The starting design is a 94-residue helical minibinder that rests its second and third helices against a UBA domain-containing protein from Pentapetalae. All structures and binding outcomes described here come from computation, not from measurement.

Target sequence: MSRQTSPGSSGDPIADKYITSGLNRDAVPLAVANFGDNPTKVREFADHYTRLRDMGFSSNAVGEALLMFDNDTEKALAYLLNNSS

Starting binder: SDEDDEDSAGDRRELRELKEELRRMKRFLREVKRNPDDAELRREFFRGLKELMKKVIKLQDRVRNRRIRRELARIKDEIIELAIELLEIEKKVQ

Predicted complex (target, then binder):
Amino acid sequence: MSRQTSPGSSGDPIADKYITSGLNRDAVPLAVANFGDNPTKVREFADHYTRLRDMGFSSNAVGEALLMFDNDTEKALAYLLNNSS
Amino acid sequence: SDEDDEDSAGDRRELRELKEELRRMKRFLREVKRNPDDAELRREFFRGLKELMKKVIKLQDRVRNRRIRRELARIKDEIIELAIELLEIEKKVQ
């Protein structure tokens, strides 16, 4: 059951660039909205996002926590564990 | 002492069990550190941490005794520290 998702079809050319390069499609729009077209910050955010998602936290919770704590993964993780239900 | 007039005996027993689980998780982390490339071991460890945190939060929500609540807060901090150590391990494996 592969889900067909077309890279580079978000409607935002900046976000499409990062998604096409392989970064997480749920993370990139959030990163671009908050950091702009900054490759270092967008990639760092997407990496942190993917790590926390792999730990089992929901997409919305991870995005919110990372933005709440300015991409500080440790503070975001602490928040997610403390508010996990 | 007014805060201690609740039925604390059962709560203290649960607190003791949570402390024992925390000690087991600390030992488990040493095994994860010996086998950092074992993804199933890392997932099992983190699953255990999440379950322990849920138990701590559940007890904290029911307990009125301030001393027990402070000890639960310390356990939460230690769980967070262990999770951060796992995050560092995963950074190295990636």
């Amino acid at each position: 059951m592969s889900r067909q998702t077309s890279p580079g079809s978000s409607g935002d050319p900046i976000a499409d660039k990062y998604i096409t390069s392989g970064l997480n499609r749920d993370a990139v729009p959030l990163a671009v909205a908050n950091f702009g077209d900054n490759p270092t910050k967008v990639r760092e955010f997407a990496d942190h996002y993917t790590r926390l998602r792999d730990m089992g936290f929901s997409s919305n919770a991870v995005g919110e926590a990372l933005l709440m704590f300015d991409n500080d993964t440790e503070k975001a993780l602490a928040y997610l564990l403390n508010n996990s239900s | 002492s007014d805060e201690d007039d609740e039925d604390s005996a059962g709560d203290r027993r649960e607190l003791r069990e949570l402390k024992e689980e925390l000690r087991r998780m600390k030992r488990f982390l040493r095994e994860v550190k010996r086998n950092p490339d074992d993804a199933e071991l890392r997932r099992e460890f983190f699953r255990g941490l999440k379950e322990l945190m849920k138990k701590v939060i559940k007890l904290q929500d029911r307990v009125r005794n301030r001393r027990i609540r402070r000890e639960l807060a310390r356990i939460k901090d230690e769980i967070i520290e262990l999770a951060i150590e796992l995050l560092e391990i995963e950074k190295k494996v990636q």

From helix 2, the binder's Phe46 lies on a hydrophobic patch formed by target Met55, Phe57, Leu77 and Leu81, while Met53 and Ile57 meet target Leu81 and Asn82. Along helix 3, Ile80, Ala83 and Ile84 touch target Ala78, Leu77 and Glu74, respectively, and Leu87 sits against target Arg51 and Thr73.

## Mutant 1

Lys50Glu/Leu87Asn is expected to reduce affinity sharply. The mutant cannot be placed reliably, so its contacts are unknown. Asparagine may be too polar to replace leucine against target Arg51 and Thr73, though the charge reversal near target Met55 could also contribute.

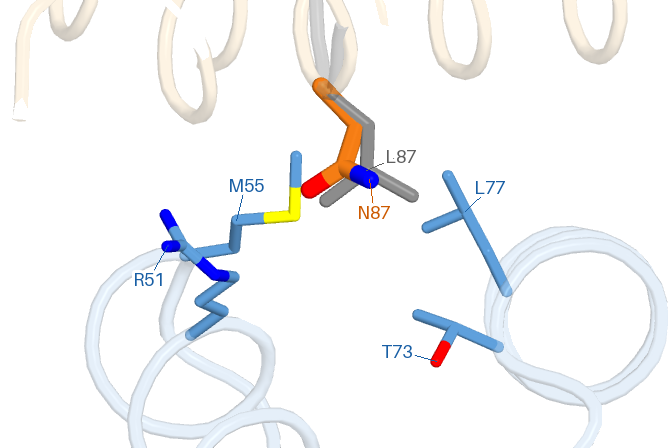
Leu87Asn overlaid on the earlier pose, with the old side chain gray, the new one orange, and target Arg51, Met55, Thr73 and Leu77 blue. Here and below, any dashes link polar atoms that lie close in one sampled model; the discussion ignores those that don't recur across predictions.

## Mutant 2

With Lys50Met/Ile80Leu/Ala83Ile/Leu87Met, predicted affinity falls far below that of the start, and no dependable pose emerges. All four new residues are hydrophobic, so greasiness alone seems insufficient. One possibility is that branched Ile83 crowds target Leu77, where alanine fitted.

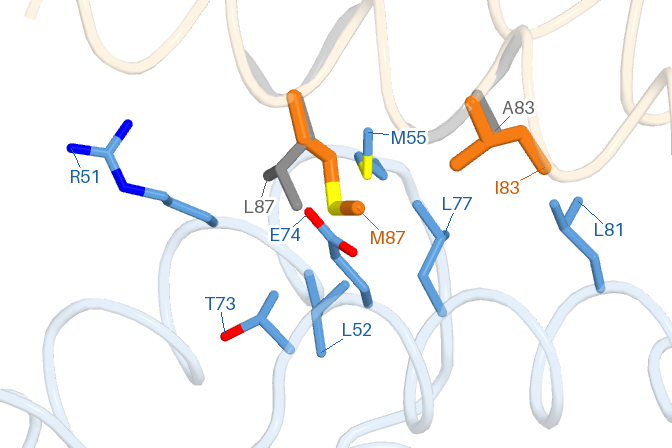
Leu87Met and Ala83Ile overlaid on the earlier pose, near target Arg51, Thr73 and Leu77.

## Mutant 3

A large loss of affinity is expected from Ile57Thr/Ala83Leu/Leu87Ser/Lys91Glu. The binding geometry is uncertain, but serine would remove most of Leu87's packing surface, Leu83 would add bulk beside target Leu77, and Thr57 would offer less to target Asn82. The starting design stays.

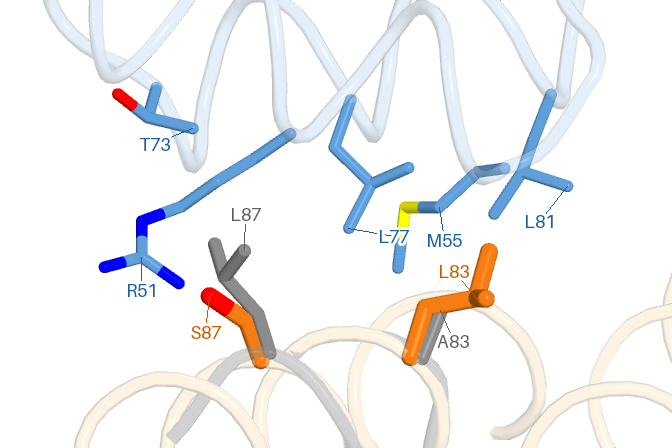
Leu87Ser and Ala83Leu overlaid on the earlier pose, near target Arg51, Thr73 and Leu77.

## Mutant 4

Lys50Arg/Asp61Arg/Glu88Arg/Lys91Ala is expected to enhance affinity. Where Lys50 only grazed the target, Arg50 hydrogen-bonds to the backbone of target Met55 and Gly56 and lies against Phe57. Its guanidinium group is well suited to exposed carbonyls where a helix turns into a loop.

On helix 3, Arg88 replaces a like-charge pairing with a salt bridge to target Glu74. Arg61 makes no lasting contact, Ala91 mostly lets go of target Arg51, and Leu87 trades packing on that arginine for target Glu74 and Leu77. Arg50 and Arg88 are plausible contributors, though neither is isolated. All four substitutions carry forward in the best design so far.

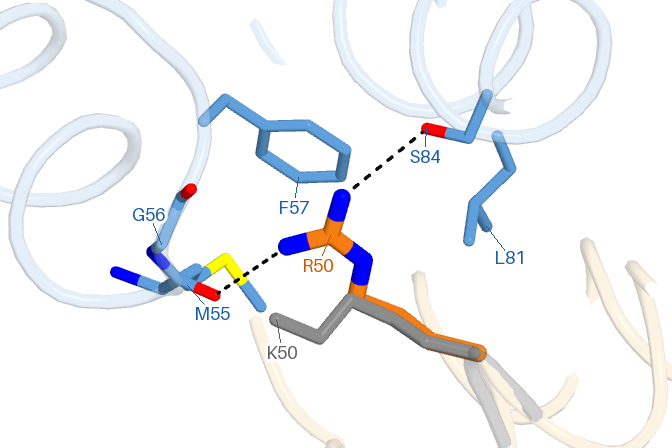
Lys50Arg beside target Met55, Gly56 and Phe57.

## Mutant 5

Arg50Gln/Leu87Ala is expected to reduce affinity greatly. Gln50 loses the hydrogen bonds to the target backbone, and Ala87 merely brushes target Arg51 and Leu77, where leucine packed against Thr73, Glu74 and Leu77. Both replacements appear too short to fill the same roles.

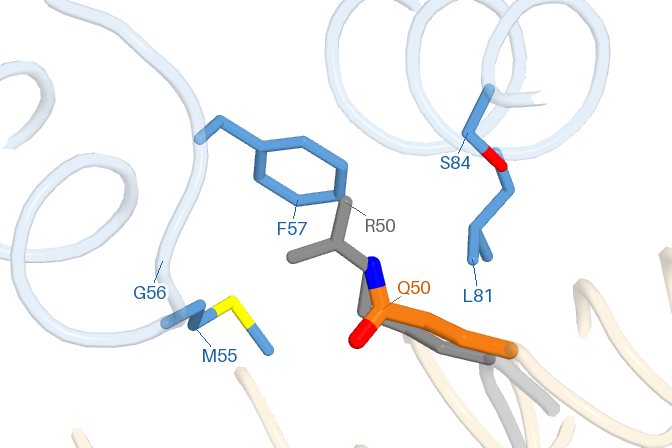
Arg50Gln beside target Met55, Gly56, Phe57 and Leu81.

## Mutant 6

For Phe46Ile/Arg50His/Leu87Gln/Arg88His, the prediction is a steep drop in affinity. Ile46 retains only Met55 of the target's patch, and His50 touches target Phe57 without the backbone hydrogen bonds. Polar Gln87 shifts to target Met55, and His88 loses the salt bridge. With so much disturbed, no single cause can be assigned.

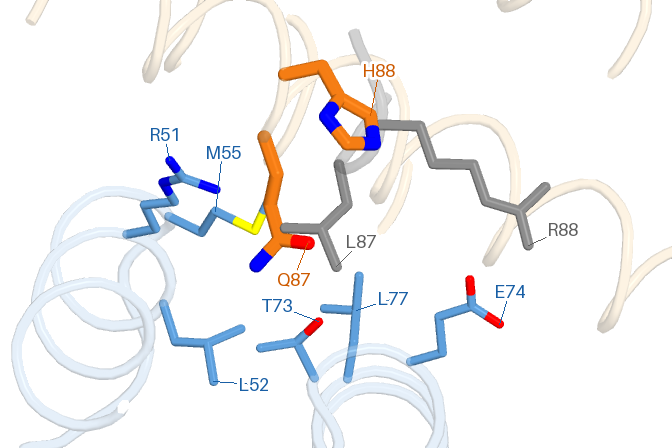
Leu87Gln and Arg88His near target Met55, Thr73, Glu74 and Leu77.

## Mutant 7

Ile57Val/Ala83Phe is expected to weaken binding severely. Val57 loses an already faint contact. Phe83 lies on target Leu81 instead of Leu77, and the binder's Phe46 parts from target Phe57, Leu77 and Leu81, suggesting that a ring at position 83 disrupts its neighbours' packing.

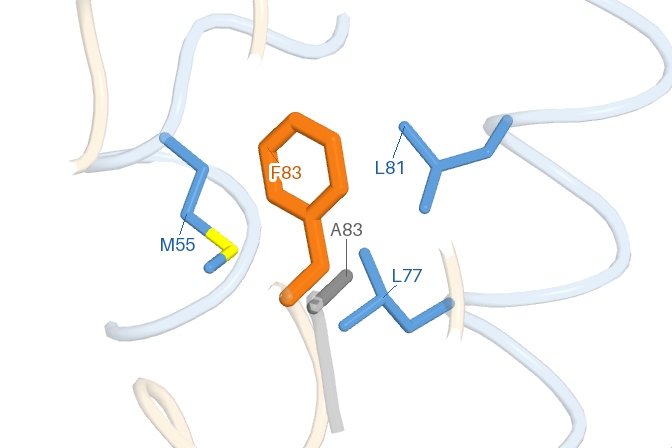
Ala83Phe near target Met55, Leu77 and Leu81.

## Mutant 8

Computed affinity is much reduced by Ala83Arg/Arg88His/Glu90Phe/Ala91Ile. There is no trustworthy pose to inspect. A long, charged Arg83 would probably fit poorly against target Leu77, and mostly neutral histidine is a weak substitute for arginine opposite target Glu74.

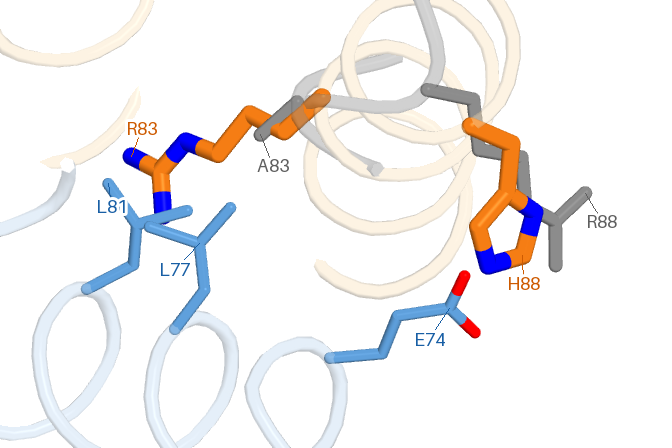
Ala83Arg and Arg88His overlaid on the earlier pose, near target Glu74, Leu77 and Leu81.

## Mutant 9

Ile84Val/Leu87Phe is expected to reduce affinity. Val84 still touches target Glu74, and Phe87 extends to target His48 and Leu52. However, Phe46 loses target Leu77, and Arg50 loses its hydrogen bond to target Met55. The larger ring may gain its contacts at the expense of the fit elsewhere.

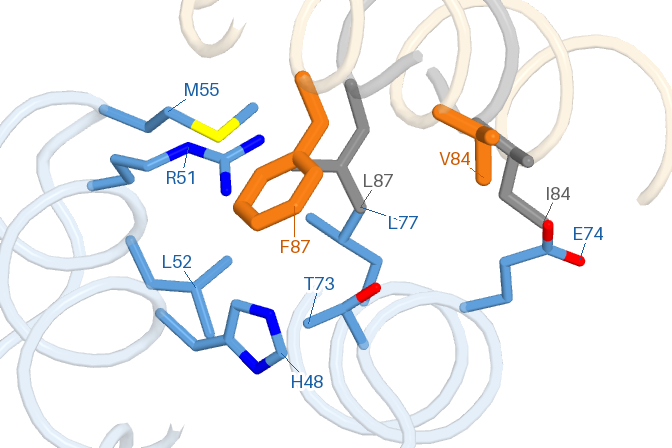
Leu87Phe and Ile84Val near target His48, Arg51, Leu52 and Glu74.

## Mutant 10

Phe46Tyr/Arg50Trp leaves expected affinity about the same. Tyr46 keeps only target Met55, while Trp50 gives up the backbone hydrogen bonds, spreads over target Gly56, Phe57 and Leu81, and hydrogen-bonds to Ser84. Gains and losses may cancel, and the pair is not kept.

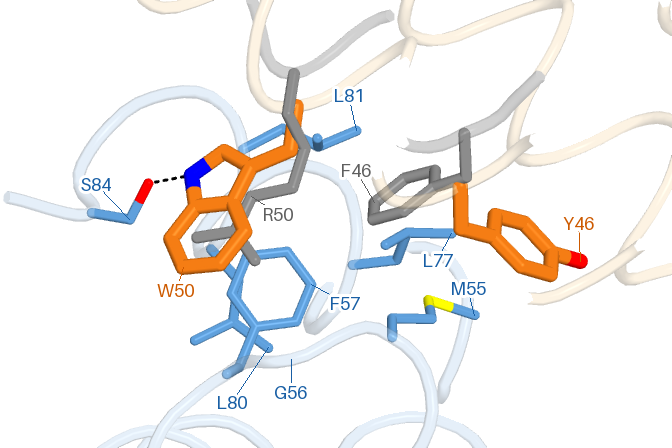
Arg50Trp and Phe46Tyr near target Met55, Phe57, Leu81 and Ser84.

## Mutant 11

Little change in affinity is predicted for Ser8Ile/Asn35His/Ala83Gly/Gln94Ala. Only position 83 is in steady contact, and glycine loosens its hold on target Leu77. Nearby, Leu87 gains target Met55 and Arg50 loses its bond to target Gly56. Shrinking residue 83 seems better tolerated than enlarging it. Mutant 4 remains the best design so far.

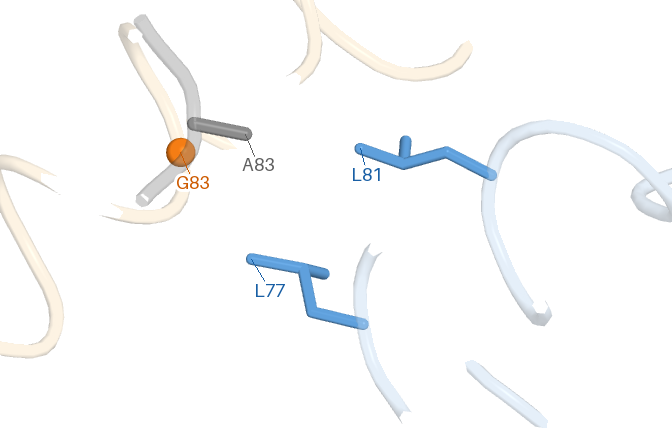
Ala83Gly beside target Leu77 and Leu81.

## Mutant 12

Phe46Ala/Ile57Gln is expected to enhance affinity. Ile57 only skimmed target Leu81 and Asn82, whereas the glutamine amide hydrogen-bonds to the Asn82 backbone. Ala46 keeps just target Met55, Leu86 regains that residue, and Arg50 now packs against target Gly56 instead of bonding to it.

The new hydrogen bond may outweigh the lost aromatic packing, or removing the ring may let the helices settle; the contacts do not decide between these readings. This becomes the best design so far.

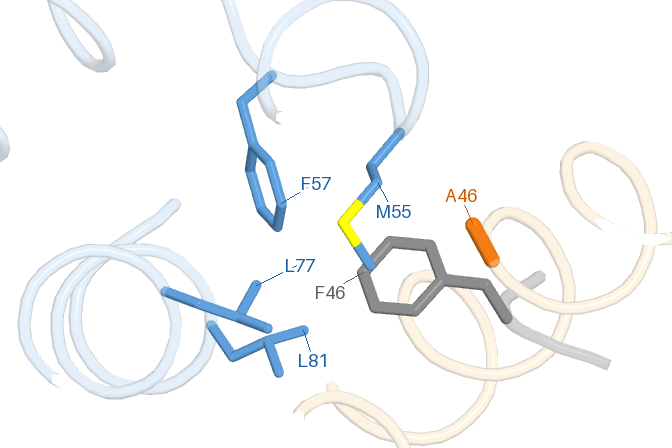
Phe46Ala facing target Met55, Phe57, Leu77 and Leu81.

## Mutant 13

With Arg88Trp/Glu90Val, expected affinity is essentially unchanged. Trp88 exchanges the salt bridge to target Glu74 for a hydrogen bond, and Leu87 loses that residue. Val90 adds packing on target Arg51, perhaps compensating. Neither substitution is retained.

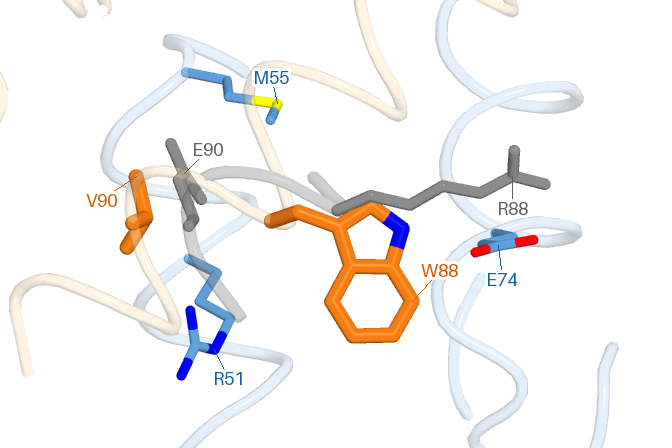
Arg88Trp and Glu90Val near target Arg51, Met55 and Glu74.

## Mutant 14

Enhanced affinity is predicted for Arg34Lys/Glu90Met. Glu90 hardly reached target Arg51 and Met55, but Met90 packs against both and against Asp54, while the binder's Gln94 gains a hydrogen bond to target Arg51. A flexible, uncharged chain can cover this surface without putting a negative charge near Asp54. Position 34, on helix 1, has no steady contact, making Met90 the likelier cause. Both substitutions join the best design so far.

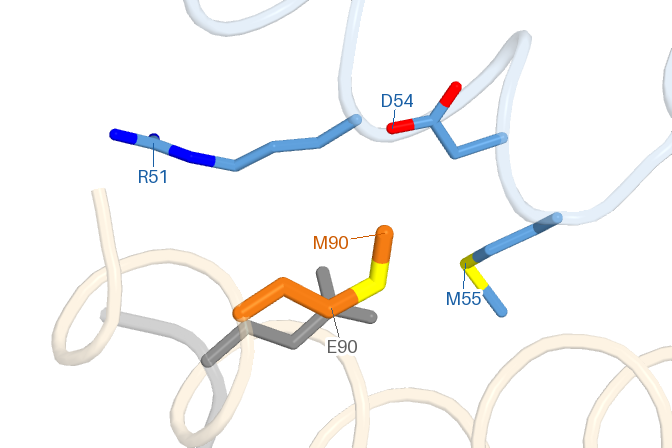
Glu90Met beside target Arg51, Asp54 and Met55.

## Mutant 15

Ala83Ile/Leu86Phe is expected to reduce affinity drastically, and no reliable pose is found. Ala83 and Leu86 already rested on target Leu77 and Met55, so enlarging both plausibly overfills the interface.

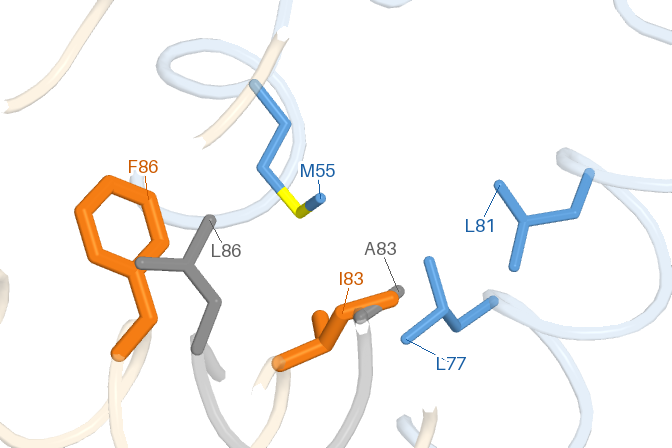
Ala83Ile and Leu86Phe overlaid on the earlier pose, near target Met55, Leu77 and Leu81.

## Mutant 16

Arg66Pro/Glu71Gln makes no appreciable difference to predicted affinity. Neither helix 3 position has a lasting target contact before or after, and the pair is not kept.

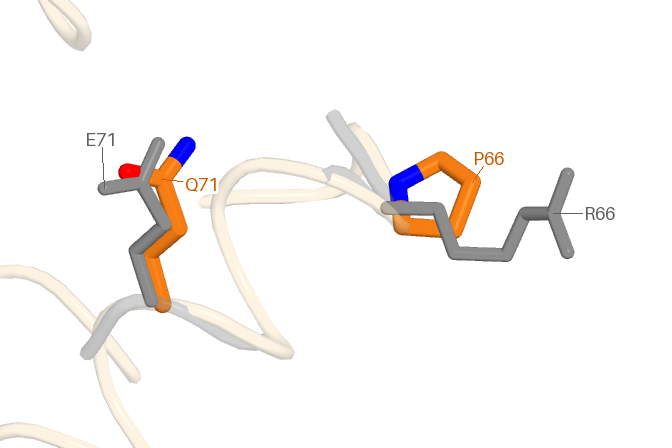
Arg66Pro and Glu71Gln, with no target residue close enough to be drawn.

## The final design

The best design overall is mutant 14, whose expected affinity is far above that of the start. It carries Arg34Lys/Phe46Ala/Lys50Arg/Ile57Gln/Asp61Arg/Glu88Arg/Glu90Met/Lys91Ala.

Final binder: SDEDDEDSAGDRRELRELKEELRRMKRFLREVKKNPDDAELRREFARGLRELMKKVQKLQRRVRNRRIRRELARIKDEIIELAIELLRIMAKVQ

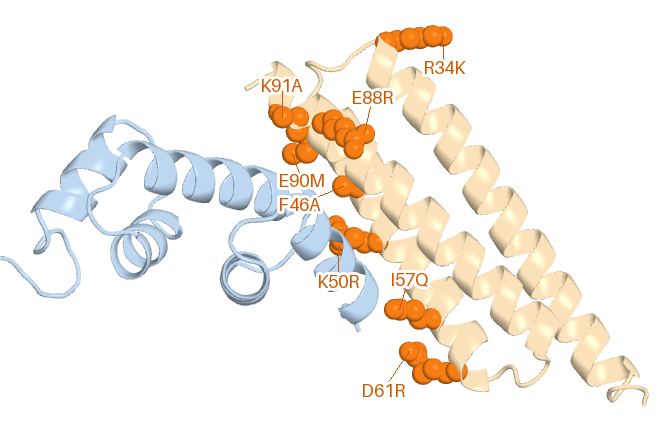
The final complex, with the target pale blue, the binder pale orange, and side chains that differ from the start as orange spheres.

## What the target wants

The predictions favor a closely fitted hydrophobic centre: binder Leu87 against target Arg51, Thr73, Glu74 and Leu77, a small residue at 83, and support from Met53, Ile80, Ile84 and Leu86. Methionine at 90 extends this surface, while position 46 need not be aromatic, at least alongside Gln57.

Around that centre, they favor hydrogen-bond donors that reach the target backbone, namely Arg50 and Gln57, and a positive Arg88 opposite target Glu74. Tryptophan at 50 or 88 is tolerated in the combinations tried.

The main things to avoid are enlarging residue 83 and replacing Leu87. Every mutant that does either has lower predicted affinity, although each also carries other substitutions.